# Designing a nanobody against a Photorhabdus immunity protein

The target is an Immunity protein 30 domain-containing protein from Photorhabdus.

Target sequence: MNLIEDLKKSSSMDSPESIRIFSNTLRKMAESKDKKYLPIILNYLDDESEYTDMMKEIMGMAESFEAIDYVSTIIGFNEVLQKKALDWLDIIHYRITNSEKHIDI

Starting nanobody binder, numbered sequentially along the chain: QVQLQESGGGLVQPGGSLRLSCAASGFTISDYSLRWYRQAPGEEREFVAFILPLTGRTNYADSVKGRFTISRDNGKNTLYLQMNSLKPEDTAVYFCVAKRIGEPASWGQGTQVTVSS

The predicted pose of the binder on its target:
Amino acid sequence: MNLIEDLKKSSSMDSPESIRIFSNTLRKMAESKDKKYLPIILNYLDDESEYTDMMKEIMGMAESFEAIDYVSTIIGFNEVLQKKALDWLDIIHYRITNSEKHIDI
Amino acid sequence: QVQLQESGGGLVQPGGSLRLSCAASGFTISDYSLRWYRQAPGEEREFVAFILPLTGRTNYADSVKGRFTISRDNGKNTLYLQMNSLKPEDTAVYFCVAKRIGEPASWGQGTQVTVSS
């Protein structure tokens, strides 16, 4: 089972089945607690996506990882996110600043 | 109706300054990411600067860092671009842009800036 490939194959989100598979794969990645998945799932954030509920889910699943891993990944991935998901990045930074769990990291 | 109207462009000598304004109507600018782009004749539109609604963070193209300052006045519903130490290569039509998640970007009509001796 390759979660990275399952996520990629379902990323079109053009059917209820692909949306369900994408969401379930995100959940499995988060449940693994393996930080290698953090930049992978964040890379699907996109300011031009009409699937705003899924974009919120991506952000929420990333936030469920260990706080140090999450915040350090956001810092390291900042330039990538600025290019394609700048408005989502603004929300991410705002939520980090207003989160007791994340603010001191 | 979301509307953006730029003003403050004109002819200026190298080393001079201009302040561009972008008056917004039909929406509250505090909810939007606000951006300046520019386009010289025969060129593609080029990113200049942004200011973000939630954090207030700003960023600039390398070619304008230290010379240009983006700001906003939420009370006047207006975006600004302070342009100092102007160079001939800054000559372009300058556009303000408003963007919010799930909506297409809204563009102003542009204001001409010409830097020439």

Every structure and binding outcome here comes from computation rather than experiment.

## CDR2 and CDR3 along the target's helical surface

Are two binder substitutions, T to I at position 55 and R to G at position 100, bad news for binding?

Prediction: Yes, very bad news, and the parent sequence stays. Binder T55 hydrogen-bonds to target D90 and lies against H93 and Y94, while binder R100 only grazes target D87. Isoleucine lacks threonine's hydroxyl, which may matter, but the candidate cannot be placed reliably and neither substitution can be blamed alone.

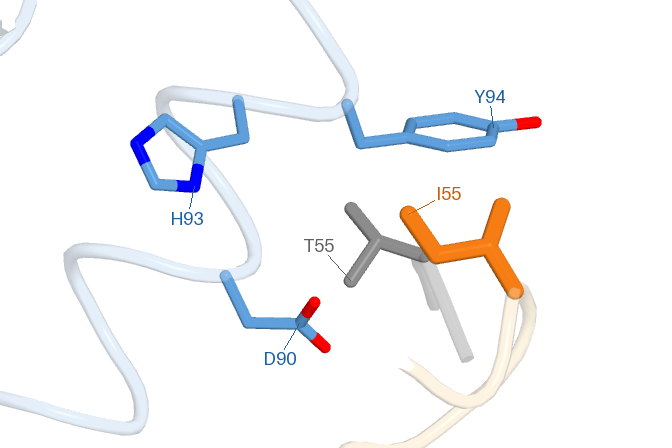
T to I at position 55, overlaid on the parent's pose near target D90, H93 and Y94, with the old side chain gray, the new one orange and target residues blue. Dashes in these pictures mark polar contacts in a single prediction; some don't hold up in repeat predictions, and the text doesn't count them.

What is the verdict on F to L at position 50 with T to D at position 55?

Prediction: Strongly unfavorable, so neither is kept. Binder F50 rests on target L86, and leucine offers less surface for that contact. Aspartate at 55 would bring a negative charge beside target D90, so repulsion is plausible, though no dependable pose emerges to confirm it.

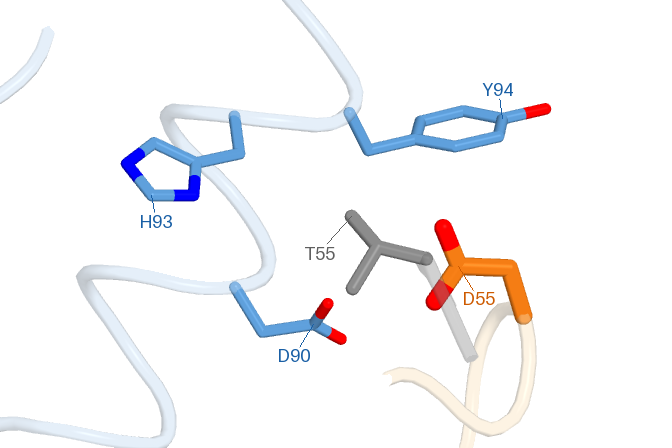
T to D at position 55, with target D90, H93 and Y94.

With L to I at positions 52 and 54, I to Y at position 101 and G to Y at position 102, would the complex be more or less stable?

Prediction: Much less stable, and the parent stands. Binder L52 touches target L86 and D90, and binder L54 touches target D90, I91 and Y94. In CDR3, I101 meets target D87 and W88, while G102 brushes target D47. Altered branching or two bulky rings could spoil the fit, but the candidate's placement is too uncertain to tell.

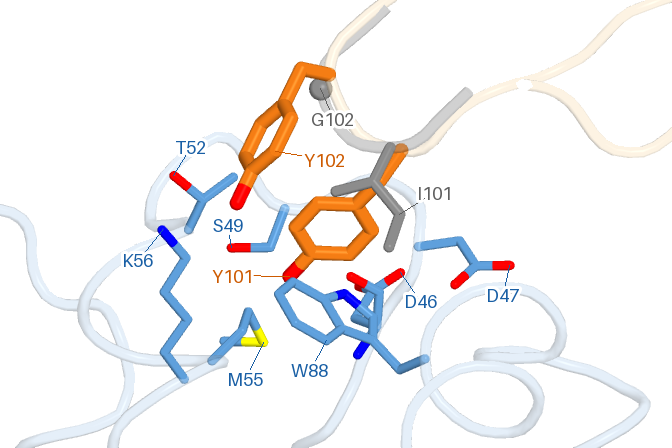
I to Y at position 101 and G to Y at position 102, overlaid on the parent's pose near target D47, T52 and W88.

What happens to binding with R to I at position 57 and K to H at position 99?

Prediction: Binding increases, and this candidate becomes the parent sequence. Binder K99 only skims target D47, E48 and D87, whereas H99 sits against D47 and D87 and hydrogen-bonds to the latter. Binder R35 gains a salt bridge to target D47, and binder N59 a hydrogen bond to target Q82. These gains may outweigh a loss at position 57, where isoleucine gives up arginine's hydrogen bond to target H93.

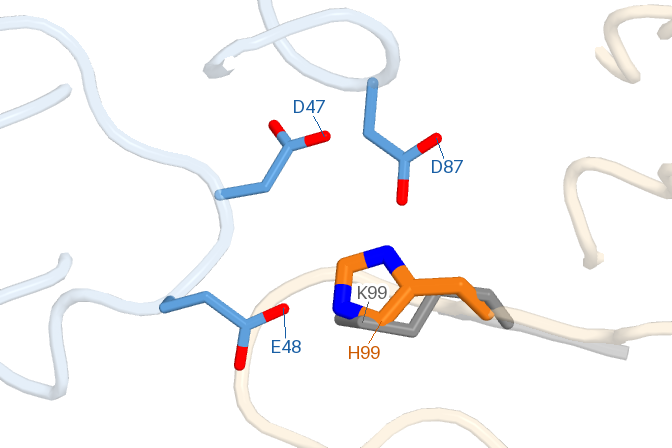
K to H at position 99, with target D47, E48 and D87.

Is the candidate with L to T at position 52 and I to F at position 101 a poorer binder than the parent sequence?

Prediction: Yes, a poorer binder, so it is set aside. Binder T52 keeps leucine's contacts and adds a hydrogen bond to target D90, and F101 extends to target D47. However, binder R35 loses its salt bridges to target D47 and D87, and H99 no longer leans on D47. Those losses may outweigh the local gains.

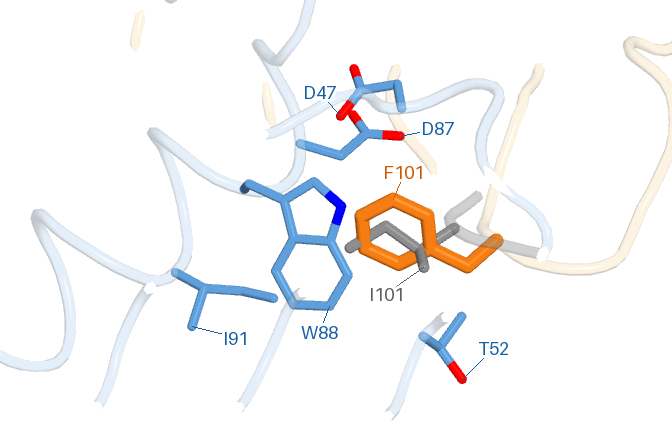
I to F at position 101, with target D47, D87 and W88.

Is P to Q at position 53 with I to L at position 57 better, worse or a tie?

Prediction: Worse, and the parent stays. Replacing proline frees a backbone NH, and binder Q53 makes a backbone hydrogen bond to target D90, which P53 hardly reaches. Binder L57, like I57, only grazes target H93. These contacts do not explain the decline.

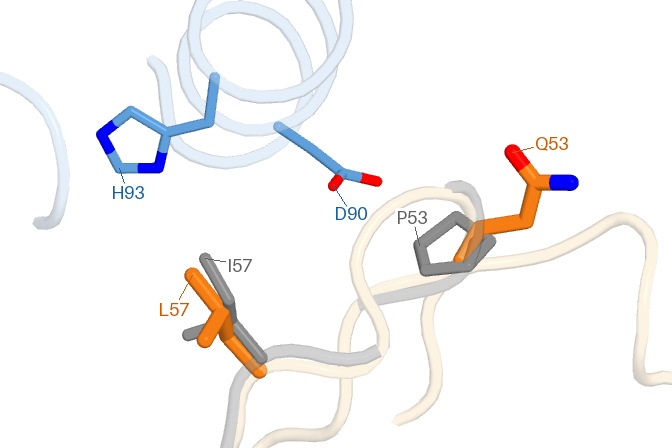
P to Q at position 53 and I to L at position 57, with target D90 and H93.

Is it bad news for binding to pair L to T at position 52 with I to L at position 57?

Prediction: No, it is good news, and both substitutions carry forward. Binder T52 stays against target L86 and D90 and adds a hydrogen bond to D90. Binder L57 finds a hydrophobic partner in target L89, although binder R35 loses its salt bridge to target D87. Each substitution has already appeared in a less favorable pair, so the benefit seems to depend on the combination.

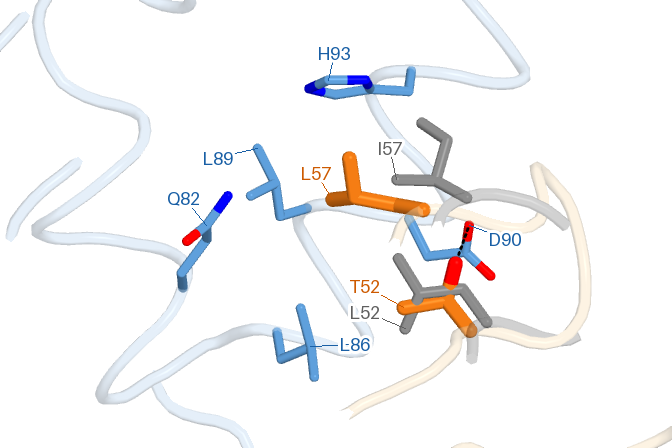
L to T at position 52 and I to L at position 57, with target L86, L89, D90 and H93.

## The surface around target D87 and W88

What is the verdict on F to V at position 50 with I to F at position 101?

Prediction: Neutral, with binding about unchanged, so the parent is retained. The smaller binder V50 keeps target L86 but lets go of Q82, while F101 adds target I91 to D87 and W88. Binder R35 regains its bridge to target D87, and L57 gains target L86 and D90. Binder N59 and H99 lose their hydrogen bonds, so gains and losses appear to cancel.

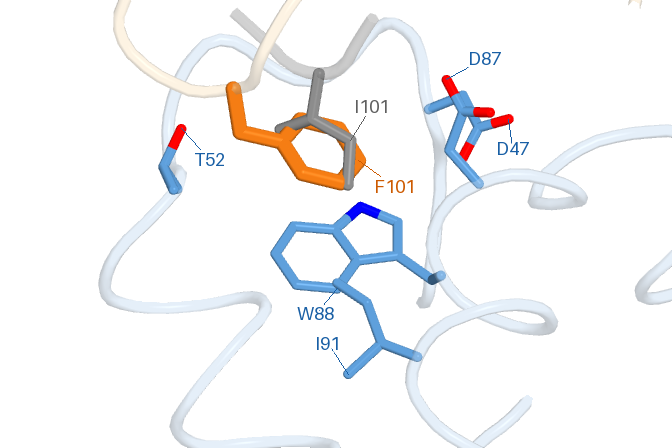
I to F at position 101, with target D87, W88 and I91.

Would H to K at position 99 and I to F at position 101 make the complex more or less stable?

Prediction: Far less stable, and neither is adopted. Binder H99 touches target D47 and hydrogen-bonds to D87, but K99 holds no lasting contact. Binder F50 and N59 also lose target Q82. These losses may be the cost, even though binder F101 spreads across target D47, D87, W88 and I91 and binder R35 recovers its bridge to D87.

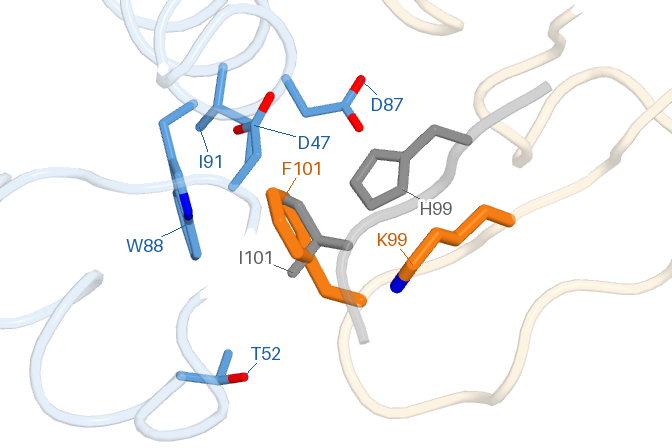
I to F at position 101 and H to K at position 99, with target D47, D87, W88 and I91.

What happens to binding with I to F at position 101 and A to S at position 105?

Prediction: Binding decreases, leaving the parent in place. Binder position 105 makes no steady contact with either side chain. Binder F101 again adds target D47 and I91, while binder H99 slips off D47 and both F50 and N59 lose target Q82. A broader contact at one position evidently need not improve the whole interface.

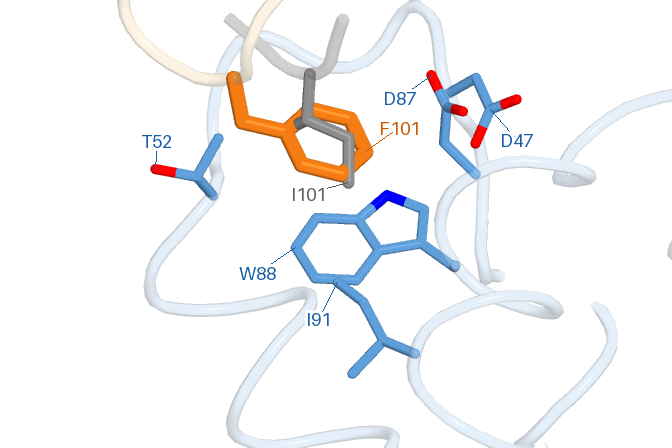
I to F at position 101, with target D47, D87, W88 and I91.

Do F to V at position 50, P to Q at position 53, H to K at position 99 and I to F at position 101 together give a poorer binder?

Prediction: No, a better binder, and all four enter the parent sequence. Binder V50 keeps target L86, Q53 adds a backbone hydrogen bond to target D90, and K99 trades histidine's contacts for a hydrogen bond to the backbone of target D47. Binder F101 now reaches target I105 as well as D47, D87, W88 and I91, and binder R35 bridges to D87 again.

The substitutions at 99 and 101 fare very badly as a pair, so adding those at 50 and 53 makes the difference. They may let the binder settle in a way that suits the ring.

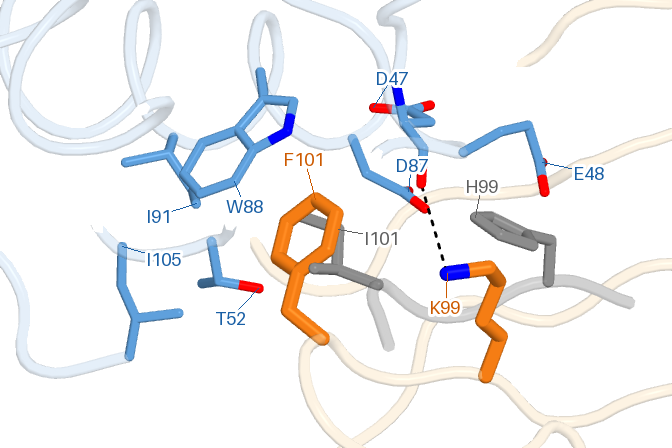
I to F at position 101 and H to K at position 99, with target D47, D87, W88, I91 and I105.

## Side chains facing target D90 and its neighbors

Is L to F at position 54 with L to Y at position 57 better, worse or a tie?

Prediction: Worse, so both leucines stay. Binder F54 reproduces leucine's contacts with target D90, I91 and Y94 without adding any. Binder Y57 gains a hydrogen bond to target H93 but loses L89, and binder T55 comes away from target Y94. The new bond may not repay the lost hydrophobic contact.

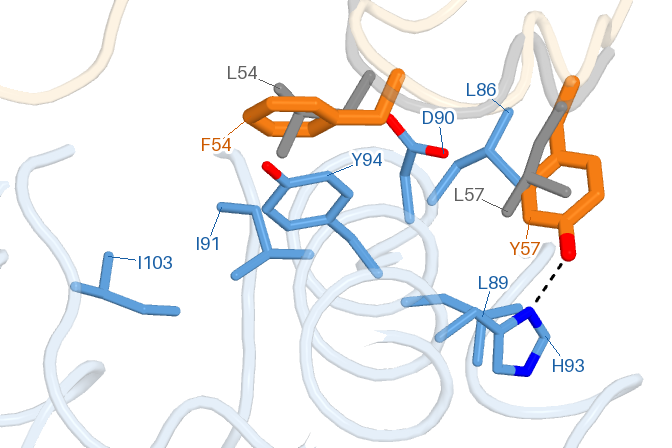
L to F at position 54 and L to Y at position 57, with target L89, D90, I91, H93 and Y94.

Are T to L at position 52 and F to I at position 101 bad news for binding?

Prediction: Yes, bad news, and the parent holds. Restoring leucine removes binder T52's hydrogen bond to target D90 and its contact with D87. Binder I101 reaches only target D87 and W88, giving up D47, I91 and I105. Binder L57 also loses target L86, L89 and D90, suggesting that the fit loosens beyond the substituted positions.

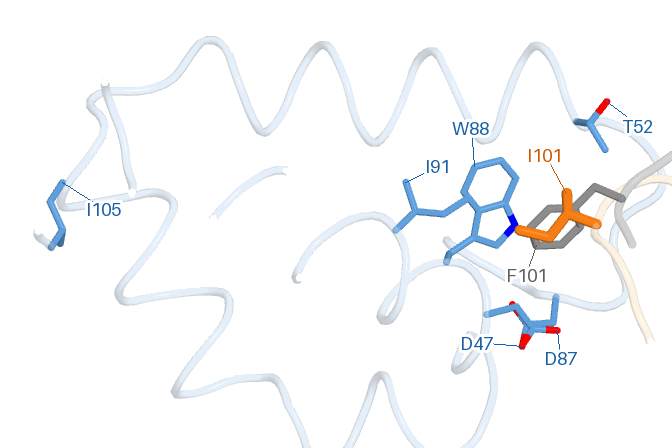
F to I at position 101, with target D47, D87, W88, I91 and I105.

What is the verdict on R to N at position 35 with T to W at position 52?

Prediction: Strongly unfavorable, and both are dropped. Neutral asparagine cannot replace binder R35's salt bridge to target D87. Tryptophan is far larger than binder T52, which nestles against target L86, D87 and D90. Lost charge or crowding could be responsible, but there is no trustworthy pose to inspect.

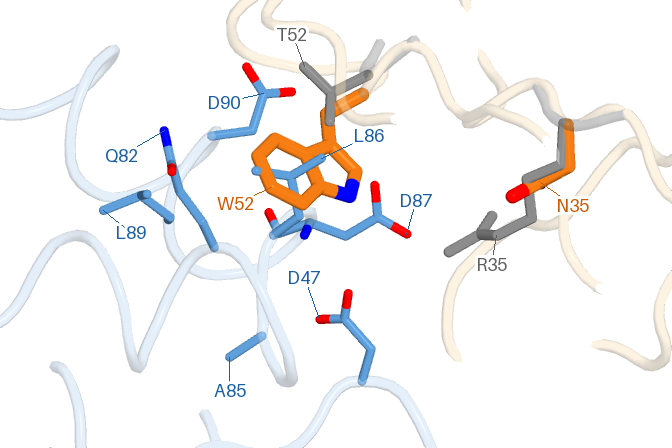
T to W at position 52 and R to N at position 35, overlaid on the parent's pose near target L86, D87 and D90.

Would T to K at position 52 and T to Y at position 55 make the complex more or less stable?

Prediction: Much less stable, so the threonines remain. Both binder residues hydrogen-bond to target D90 in the parent. Lysine might seem a good match for an aspartate, yet it and tyrosine may be too long for these close contacts. That is an inference, since the candidate finds no reliable placement.

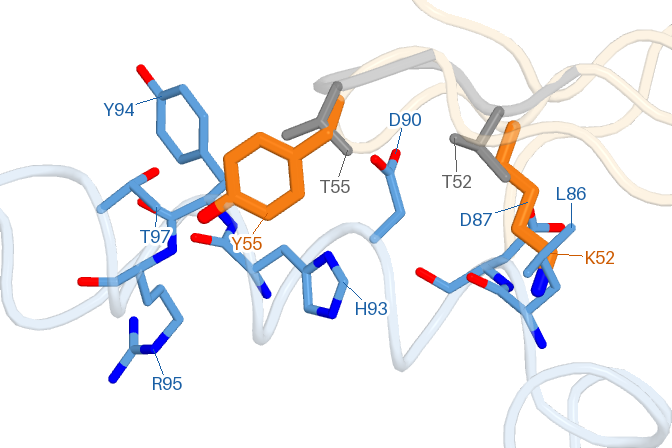
T to K at position 52 and T to Y at position 55, overlaid on the parent's pose near target D87, D90, H93 and Y94.

What happens to binding with T to L at position 52 and F to W at position 101?

Prediction: Binding decreases sharply, and the parent is kept. Binder L52 again lacks the hydrogen bond to target D90, and L57 loses the same contacts as before. Binder W101 keeps target W88 and I91 and touches the target's own T52, but leaves D47, D87 and I105. The earlier candidate with L52 and I101 suffers less, so tryptophan appears to fit worse than isoleucine here.

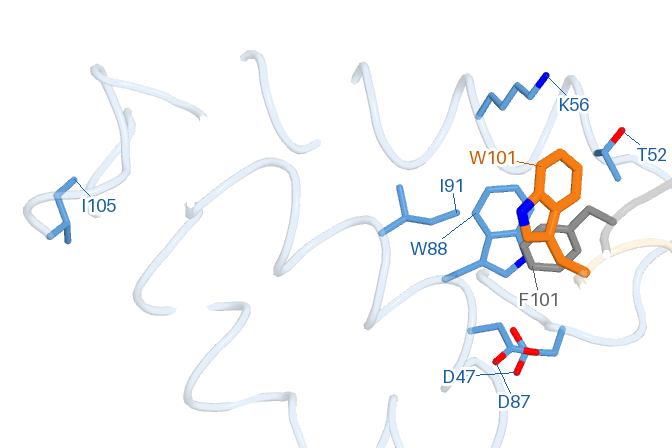
F to W at position 101, with target D47, T52, D87, W88, I91 and I105.

Does T to R at position 55 with F to W at position 101 give a poorer binder?

Prediction: Yes, a far poorer one, and it is not retained. Arginine could in principle pair with target D90, but it replaces binder T55's compact hydrogen-bonding group with a long chain. Tryptophan enlarges the binder ring beside target W88. With no credible pose, their effects cannot be separated.

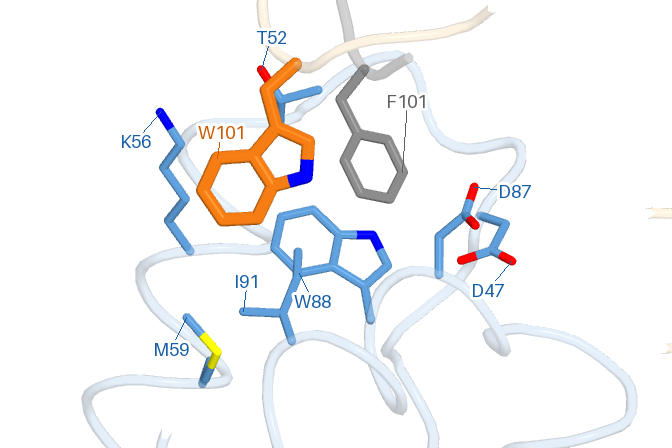
F to W at position 101, with target D47, D87, W88 and I91.

## CDR1 and the acidic patch

Is S to Y at position 33 with G to Y at position 102 better, worse or a tie?

Prediction: Worse, so the parent stays. Binder S33 hydrogen-bonds to target D87, whereas Y33 lies across D87 and D90 and bonds to D90. Binder Y102 makes a new hydrogen bond to target D53, and K99 gains a salt bridge to target D87. Meanwhile binder Q53 loses its bond to target D90, binder T52 leaves target D87, and F101 leaves target D47. The added bulk may disturb contacts worth more than the new ones.

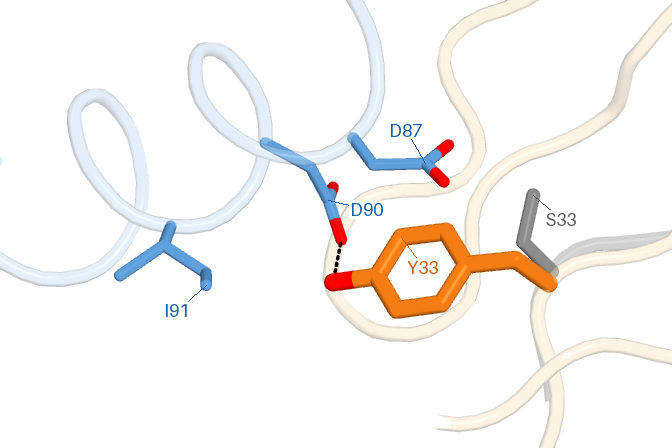
S to Y at position 33, with target D87, D90 and I91.

Are R to G at position 35 and L to S at position 57 bad news for binding?

Prediction: Yes, bad news, and neither carries forward. Binder G35 cannot make arginine's salt bridge to target D87, and binder S57 loses leucine's contacts with target L86, L89, D90 and H93. Binder N59 and K99 also lose their hydrogen bonds to the target backbone. Both new residues seem too small to reach their partners.

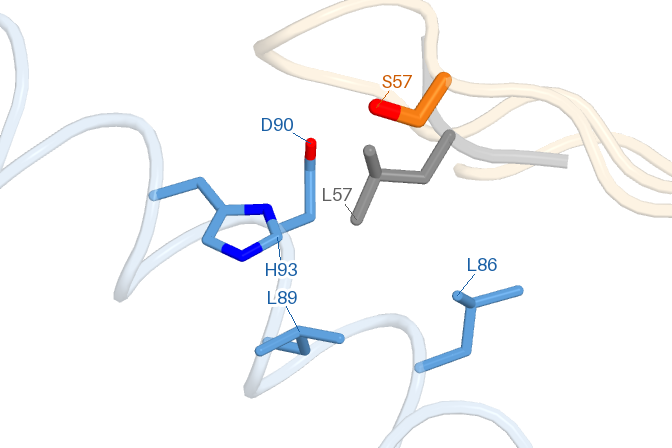
L to S at position 57, with target L86, L89, D90 and H93.

## What this target wants from a binder

The best design is predicted to bind far better than the start, with moderate confidence in its modelled interface. It carries F to V at position 50, L to T at position 52, P to Q at position 53, R to L at position 57 and I to F at position 101. Position 99 is back to lysine.

Best binder sequence: QVQLQESGGGLVQPGGSLRLSCAASGFTISDYSLRWYRQAPGEEREFVAVITQLTGLTNYADSVKGRFTISRDNGKNTLYLQMNSLKPEDTAVYFCVAKRFGEPASWGQGTQVTVSS

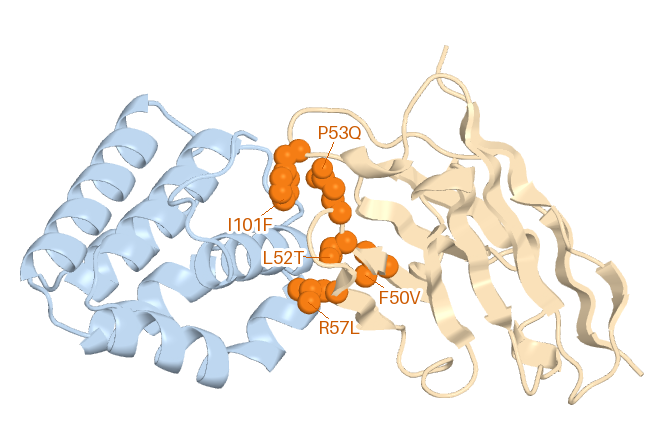
The whole final complex, with the target pale blue, the binder pale orange and side chains that differ from the start as orange spheres.

The predictions favor a binder organized around two target aspartates. Target D87 takes a salt bridge from binder R35 and a hydrogen bond from the small S33. Target D90 takes hydrogen bonds from compact threonines at binder positions 52 and 55 and from the backbone at 53 to 55.

Around this polar center, the predictions favor moderately sized hydrophobic side chains: binder V50 on target L86, L54 on target I91 and Y94, and L57 on target L86 and L89. Binder F101 covers target W88, I91 and I105, but appears in an improved candidate only alongside V50, Q53 and K99. At the edges, binder N59 and K99 bond to the target backbone at Q82 and D47.

The predictions argue against replacing binder T55 or R35, against bulky residues at 33, 52 and 102, and against tryptophan at 101. Every candidate with such a change ranks below its parent, though always with other substitutions present. Above all, they favor judging substitutions in combination, because a new contact can come with the loss of others.